# Side-chain swaps in a minibinder against an Acinetobacter LprI-like protein

The target was the lysozyme inhibitor LprI-like N-terminal domain-containing protein from Acinetobacter.

Target sequence: MKILIALILTTIPFATYAMCENERSNGTTISINECYKKEAQKSDKKIMQVYTNYKNTLNTTEQKNLLEVQRSWISYKMKQCNFEVASYGTIAGQLHAQCMINMNNRRINELKYMQDCGLESSSNFCMNYRPA

Starting binder sequence: NLSKDEMVDIIADAIQKAFKKNGGVDEDFLELVIQEVTKRAKDNGLPDDSVDDLKIIVFFLNSGLQNPDDLNDKTKLKKKVKAFLD

A model of the two together, with the target as the first chain:
Amino acid sequence: MKILIALILTTIPFATYAMCENERSNGTTISINECYKKEAQKSDKKIMQVYTNYKNTLNTTEQKNLLEVQRSWISYKMKQCNFEVASYGTIAGQLHAQCMINMNNRRINELKYMQDCGLESSSNFCMNYRPA
Amino acid sequence: NLSKDEMVDIIADAIQKAFKKNGGVDEDFLELVIQEVTKRAKDNGLPDDSVDDLKIIVFFLNSGLQNPDDLNDKTKLKKKVKAFLD
Repeated sequence: MKILIALILTTIPFATYAMCENERSNGTTISINECYKKEAQKSDKKIMQVYTNYKNTLNTTEQKNLLEVQRSWISYKMKQCNFEVASYGTIAGQLHAQCMINMNNRRINELKYMQDCGLESSSNFCMNYRPA
Repeated sequence: NLSKDEMVDIIADAIQKAFKKNGGVDEDFLELVIQEVTKRAKDNGLPDDSVDDLKIIVFFLNSGLQNPDDLNDKTKLKKKVKAFLD
């Protein structure tokens, strides 16, 4: 006595969970919307960290130019996500938050790529050959 | 250098002023917030680098500023800005 049985392990990591899955399964519309708001705010903090890390590798002129690029990109993000959800009713807020987070994730990858180009080479042609 | 509480106050006051002036949270709202932050920072004698830091924070707060109900109560707004900076 005793066994150690494997309680096992069927699980594996591959599970890709949608955002706010517990609230979507068990919550109210209010609790779902609050979860999506929190996730969007976490995402905004993440992209700000990534942006700031890249900005800090740049000279003063480059920093001002990057700020204007990022400002224009944020305006585009807002317009794109508003467009995508314009025809939706009750779940438009959740879909909007998802759109904003997805666009942030793509921009985070772009910002990290640009920073890596600068750290590895003095040539800006690295950015011209970035993967799509 | 700005303290976190000073940044929160400048940003929250600028957001609320811009919201009253714009009447909504459309694409012009963010530009009005930037104008108000810049004005308040310069009126307090802050150097250009500090002004730029405040602008960056406002740009990234943007998803948190899409619900007008969150913008009508300055105490709630200050909490939201502070939580973003923590």

All structures and effects on binding described here were predicted computationally, and none was measured in a laboratory.

## E27I, D52P and F60I

In the starting binder, loop residue Glu27 formed a salt bridge with target Lys79. On helix 3, Asp52 paired with target Lys64, and Phe60 lay against target Ile47, Met48, Tyr51 and Gln70. Together, E27I, D52P and F60I were predicted to hurt binding and were dropped. The variant could not be placed reliably, so the cause remained open.

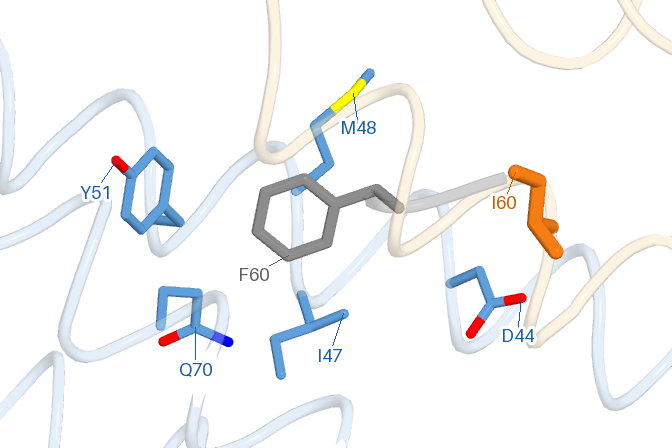
F60I overlaid on the earlier pose, with the old side chain gray, the new one orange, and target Ile47, Met48, Tyr51 and Gln70 blue. Each close-up shows one of several predicted models, with close polar atoms joined by dashes; a bond that most other predictions lack is treated as absent in the text.

## Q66Y

Gln66, on binder helix 3, only grazed target Met78. The binder with Q66Y roughly matched the parent sequence in predicted binding and was not adopted. Its position on the target was too uncertain to interpret.

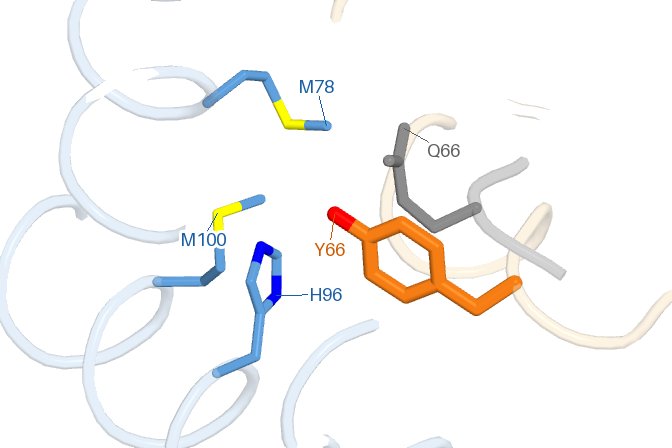
Q66Y with target Met78, His96 and Met100.

## I57M, F59N and F60Y

On binder helix 3, Ile57 brushed target Met48, Phe59 rested on target Leu67, Arg71 and Ile74, and Phe60 covered the patch around target Ile47. Combining I57M, F59N and F60Y was likely a setback for modelled binding, and the parent sequence stayed. No dependable pose emerged to explain the result.

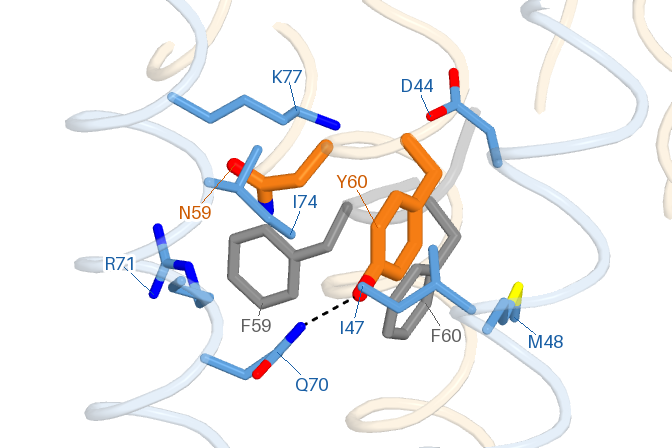
F60Y and F59N with target Ile47, Met48, Gln70, Arg71 and Ile74.

## L30I

Leu30, on binder helix 2, made marginal contact with target Ile74. Variant L30I had a predicted affinity similar to that of the parent sequence and was not kept. Ile30 held no consistent contact. The Asp52 salt bridge to target Lys64 and Phe59 packing on target Leu67 also disappeared, suggesting that neither was essential.

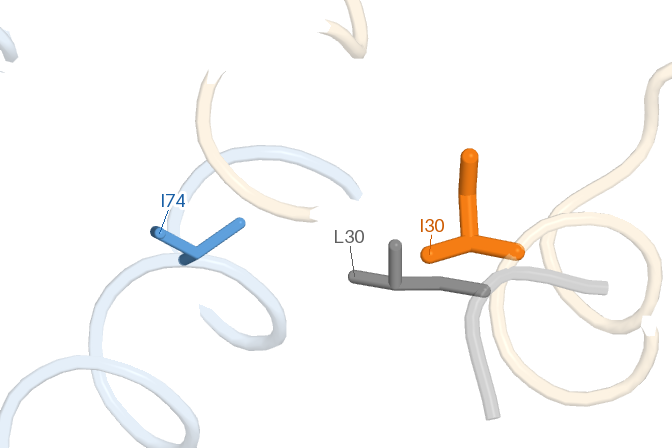
L30I with target Ile74.

## I56M

Ile56, on binder helix 3, sat against target Tyr51 and Leu67. What followed from I56M was a large enhancement of predicted binding, and the variant became the parent sequence. Met56 packed on target Tyr51, and binder Asn62 gained a hydrogen bond to target Lys77. Binder Asp53 lost its salt bridge to target Lys55, and Phe59 left target Leu67. The flexible, unbranched methionine may have let the helix settle more favorably.

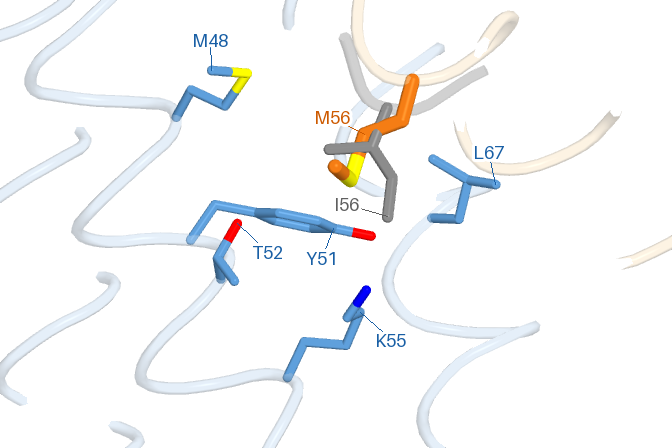
I56M with target Met48, Tyr51, Lys55 and Leu67.

## Q66Y on the Met56 background

Binder Gln66 now lightly touched target Met78 and His96. Here Q66Y was a large loss for predicted binding and was rejected. Tyr66 packed on target His96, while binder Asp52 and Asn67 gained contacts with target Leu67 and Lys37, respectively. These additions did not explain the loss. The swap had been neutral earlier, so its effect apparently depended on the surrounding sequence.

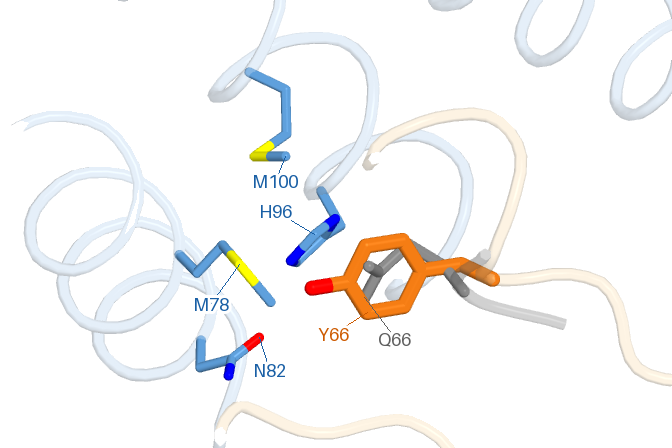
Q66Y with target Met78, Asn82, His96 and Met100.

## I57V

Binder Ile57 lay just within reach of target Met48. Shortening it by I57V was predicted to leave binding about the same, and the parent sequence was retained. Val57 had no persistent contact, while binder Ala83 gained a backbone hydrogen bond to target Lys45. Position 57 probably contributed little directly.

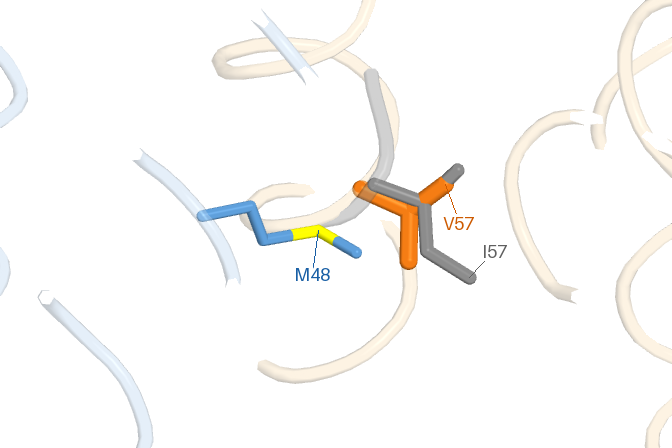
I57V with target Met48.

## F84V

Phe84, on binder helix 4, lay across target Asp44, Lys45 and Met48. The binder with F84V fell far below the parent sequence in predicted binding and was discarded. It had no reliable pose, perhaps because valine, although hydrophobic, was too short to cover this surface.

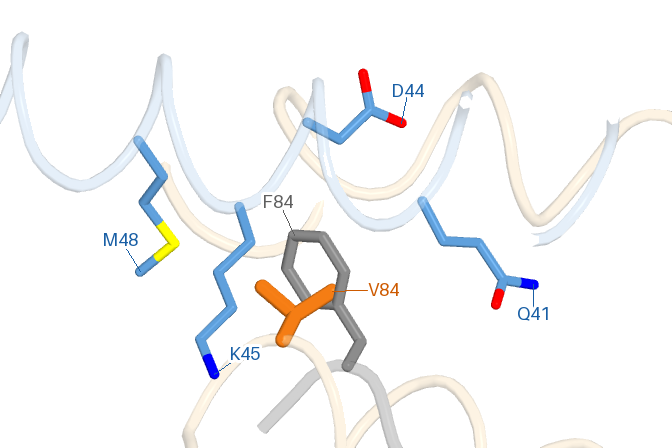
F84V with target Asp44, Lys45 and Met48.

## E31Q, F60A and N62T

Glu31, on binder helix 2, formed a salt bridge with target Arg71. Phe60 contacted target Ile47, Met48, Tyr51, Gln70 and Ile74, while Asn62 touched target Ile74 and Met78 and hydrogen-bonded to Lys77. The set E31Q, F60A and N62T was a predicted setback and was not carried forward. Gln31 and Thr62 disengaged, and Ala60 reached only target Met48. The binder shifted, gaining salt bridges to target Lys79 and Lys55, but its Ser63 lost target Ala40 and Asp44. The new charge pairs apparently could not replace the original contacts.

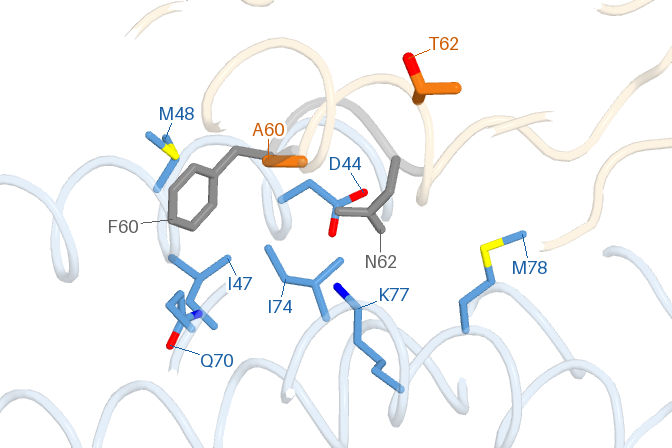
F60A and N62T with target Met48, Ile74, Lys77 and Met78.

## K55Q

The binder's own Lys55, on helix 3, had no regular partner on the target. Variant K55Q had higher predicted affinity and became the parent sequence. Gln55 hydrogen-bonded to target Arg71, binder Met56 added packing on target Gln70 and Arg71, and Asp52 met target Leu67. A neutral amide plausibly suited the nearby arginine better than another positive charge did.

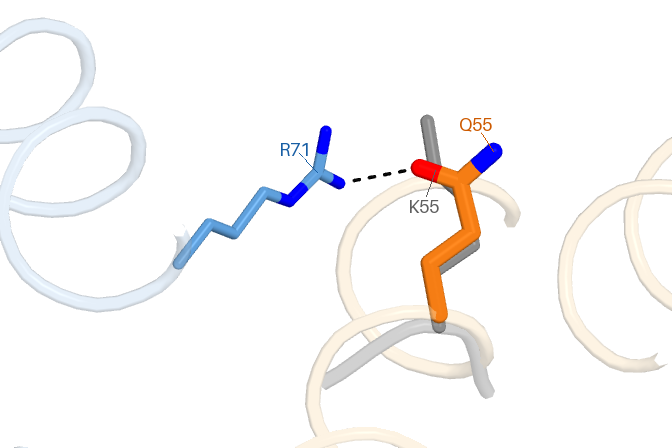
K55Q with target Arg71.

## F84K

F84K put lysine in place of the binder ring that covered target Asp44, Lys45 and Met48. A large impairment of computed binding followed, and Phe84 stayed. The complex could not be modelled with confidence. Lost ring packing and repulsion from target Lys45 were possible causes.

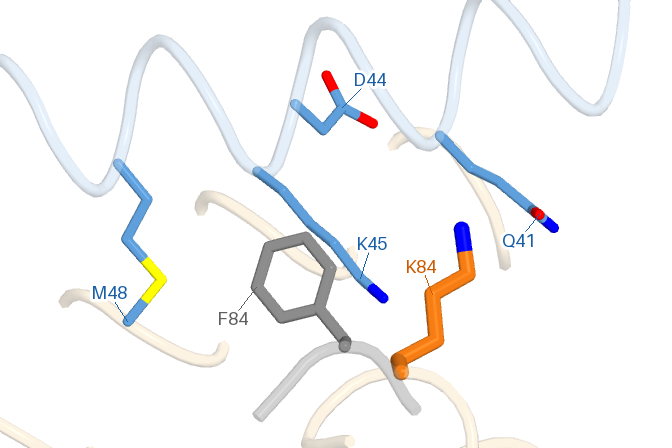
F84K with target Asp44, Lys45 and Met48.

## D53W, Q66V and N67W

Binder Asp53 skimmed target Lys55, Gln66 grazed target Met78 and His96, and loop residue Asn67 leaned on target Lys37. Jointly, D53W, Q66V and N67W were a large loss for predicted binding and were dropped. The tryptophans may have been too bulky, but no trustworthy pose was available to check this.

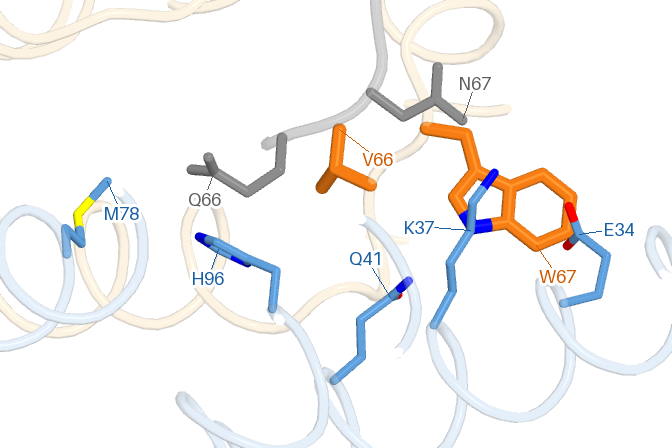
Q66V and N67W overlaid on the earlier pose, with target Lys37, Met78 and His96.

## F84H

F84H exchanged the binder's phenyl ring, which rested on target Asp44, Lys45 and Met48, for an imidazole. It was predicted to hurt binding and was not kept, though it cost less than valine or lysine had. His84 retained the same partners, so the smaller, more polar ring was probably a partial substitute.

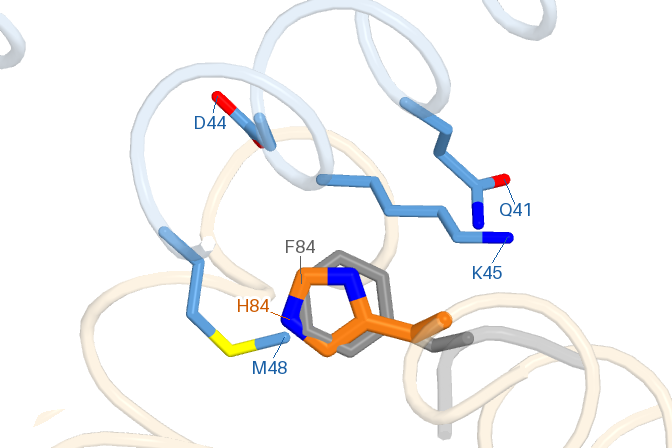
F84H with target Asp44, Lys45 and Met48.

## F60Y

Binder Phe60 nestled among target Ile47, Met48, Tyr51, Gln70 and Ile74. The binder with F60Y was predicted to underperform the parent sequence by a wide margin and was rejected. Tyr60 kept most of the packing and hydrogen-bonded to target Gln70, but binder Asn62 lost its bond to target Lys77. Fitting a hydroxyl into this largely nonpolar site may have cost more than the new bond returned.

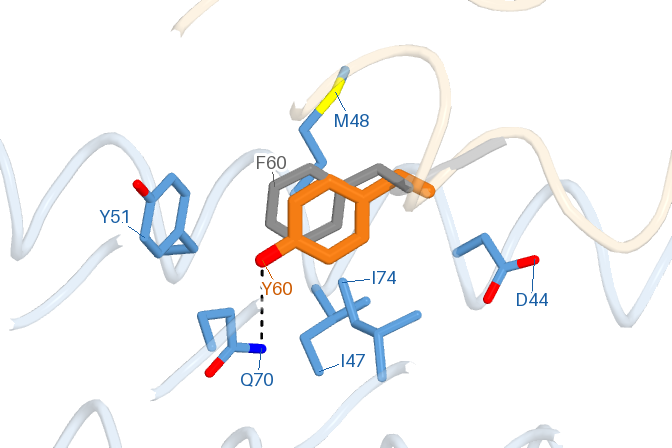
F60Y with target Ile47, Met48, Tyr51, Gln70 and Ile74.

## F60N, N62V and G64Y

On binder helix 3, Phe60 occupied that same site, Asn62 engaged target Lys77 and Met78, and Gly64 brushed target Gln41 and Asp44. Together, F60N, N62V and G64Y were likely a major setback for modelled binding, and the parent sequence stood. Asn60 and Tyr64 both hydrogen-bonded to target Asp44, and Tyr64 also reached target Ala40, Met100 and Asn104. Val62 disengaged, and binder Ser63 lost target Ala40 and Asp44. The new contacts may have displaced better ones, although no single swap could be blamed.

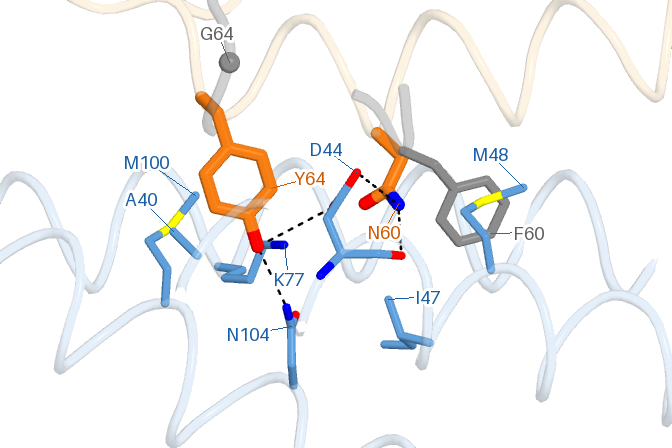
F60N and G64Y with target Ala40, Asp44, Met48, Met100 and Asn104.

## F84N

F84N placed a small amide where binder Phe84 had spanned target Asp44, Lys45 and Met48. The variant's predicted affinity was far lower than that of the parent sequence, which was retained. Asn84 only skimmed target Gln41, Lys45 and Met48, consistent with a need for a larger, less polar side chain.

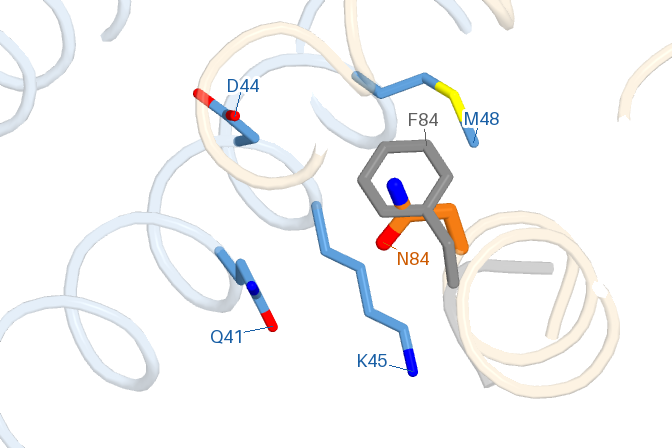
F84N with target Gln41, Asp44, Lys45 and Met48.

## L30I, D52E and F60Y

Binder Leu30 now touched target Met78, Asp52 touched target Leu67, and Phe60 remained in the site around target Ile47. From L30I, D52E and F60Y followed a large impairment of predicted binding, and none was adopted. Glu52 formed a salt bridge with target Lys64, Ile30 lost contact, and Tyr60 again bonded to target Gln70. Binder Asn62 released target Lys77 and Met78, and Ser63 left target Ala40. Given its effect alone, F60Y was probably sufficient to explain the decline.

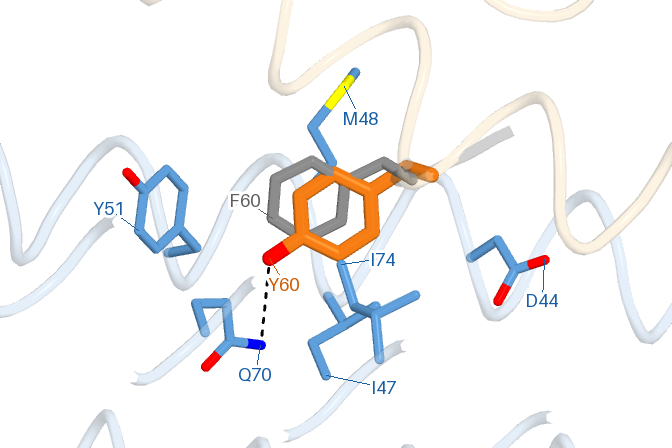
F60Y with target Asp44, Ile47, Met48, Tyr51, Gln70 and Ile74.

## E27P, F59L and G64S

Binder Glu27 had no lasting target contact, Phe59 lay on target Arg71 and Ile74, and Gly64 grazed target Gln41 and Asp44. The combination of E27P, F59L and G64S was a gain for predicted binding and became the parent sequence. Leu59 and Ser64 kept their predecessors' partners, and Pro27 brushed target Asn82. Binder Glu31 regained its salt bridge to target Arg71 and Asn62 packed on target Ile74, while Met56 withdrew from target Leu67, Gln70 and Arg71. A stiffer loop or a better-fitting leucine could have helped, but the swaps were not tested separately.

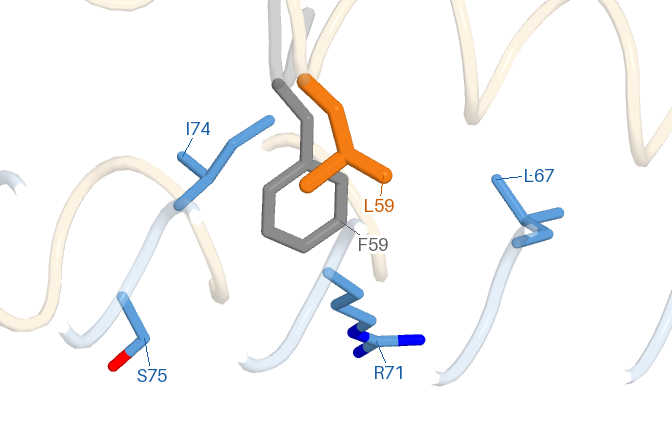
F59L with target Leu67, Arg71, Ile74 and Ser75.

## E31D, I34P and F84M

On binder helix 2, Glu31 paired with target Arg71, which Ile34 touched only lightly. Phe84 still covered target Asp44, Lys45 and Met48. Together, E31D, I34P and F84M were predicted to hurt binding and were dropped. Met84 kept the ring's partners, but Asp31 and Pro34 had no stable contacts. Aspartate may have been too short for the salt bridge, and proline may have disturbed the helix, although a cost from methionine could not be excluded.

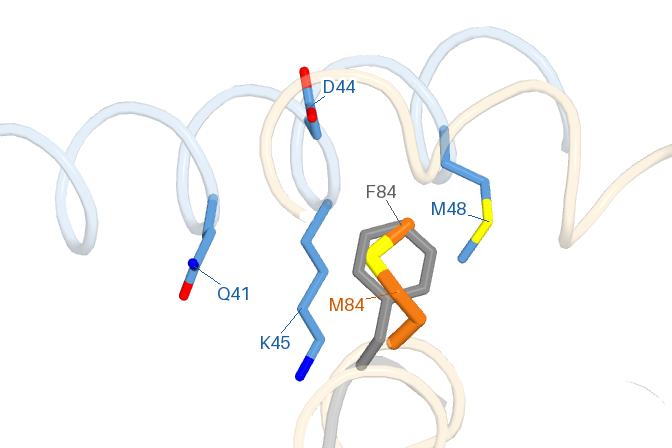
F84M with target Asp44, Lys45 and Met48.

## The design with E27P, K55Q, I56M, F59L and G64S

The best design carried E27P, K55Q, I56M, F59L and G64S. It was predicted to bind far better than the starting binder, with a confidently modelled interface.

Final binder sequence: NLSKDEMVDIIADAIQKAFKKNGGVDPDFLELVIQEVTKRAKDNGLPDDSVDDLQMIVLFLNSSLQNPDDLNDKTKLKKKVKAFLD

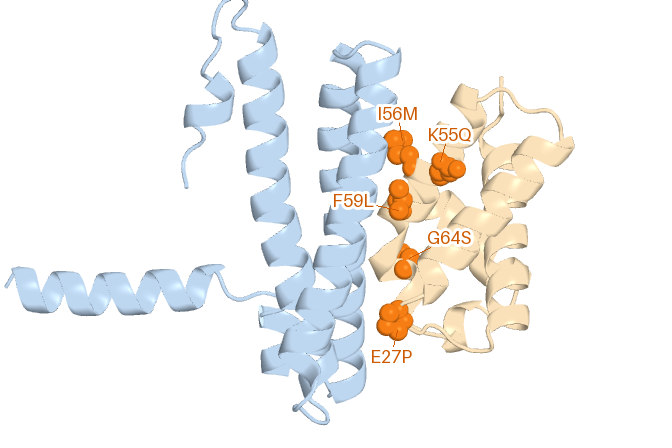
The final complex, with the target pale blue, the binder pale orange, and side chains that differ from the start as orange spheres.

The predictions favored an interface carried by binder helix 3 and supported by helix 4, with phenylalanine at positions 60 and 84. Phe60 filled the site formed by target Ile47, Met48, Tyr51, Gln70 and Ile74, and Phe84 covered target Asp44, Lys45 and Met48. Flexible methionine was preferred to isoleucine at position 56, against target Tyr51, while leucine sufficed at 59, against target Arg71 and Ile74.

Around this core, the predictions favored polar partners: binder Asn62 for target Lys77, Ser63 for target Asp44, and Glu31 for target Arg71, with neutral glutamine preferred to lysine at binder position 55. Salt bridges from binder Asp52 and Asp53 to target Lys64 and Lys55 were present but appeared less important.

The predictions argued against small, polar or charged residues at binder position 84, tyrosine at 60, and tyrosine at 66 once Met56 was present. They also disfavored variants that gained new contacts while giving up the hydrogen bonds of binder Asn62 or Ser63.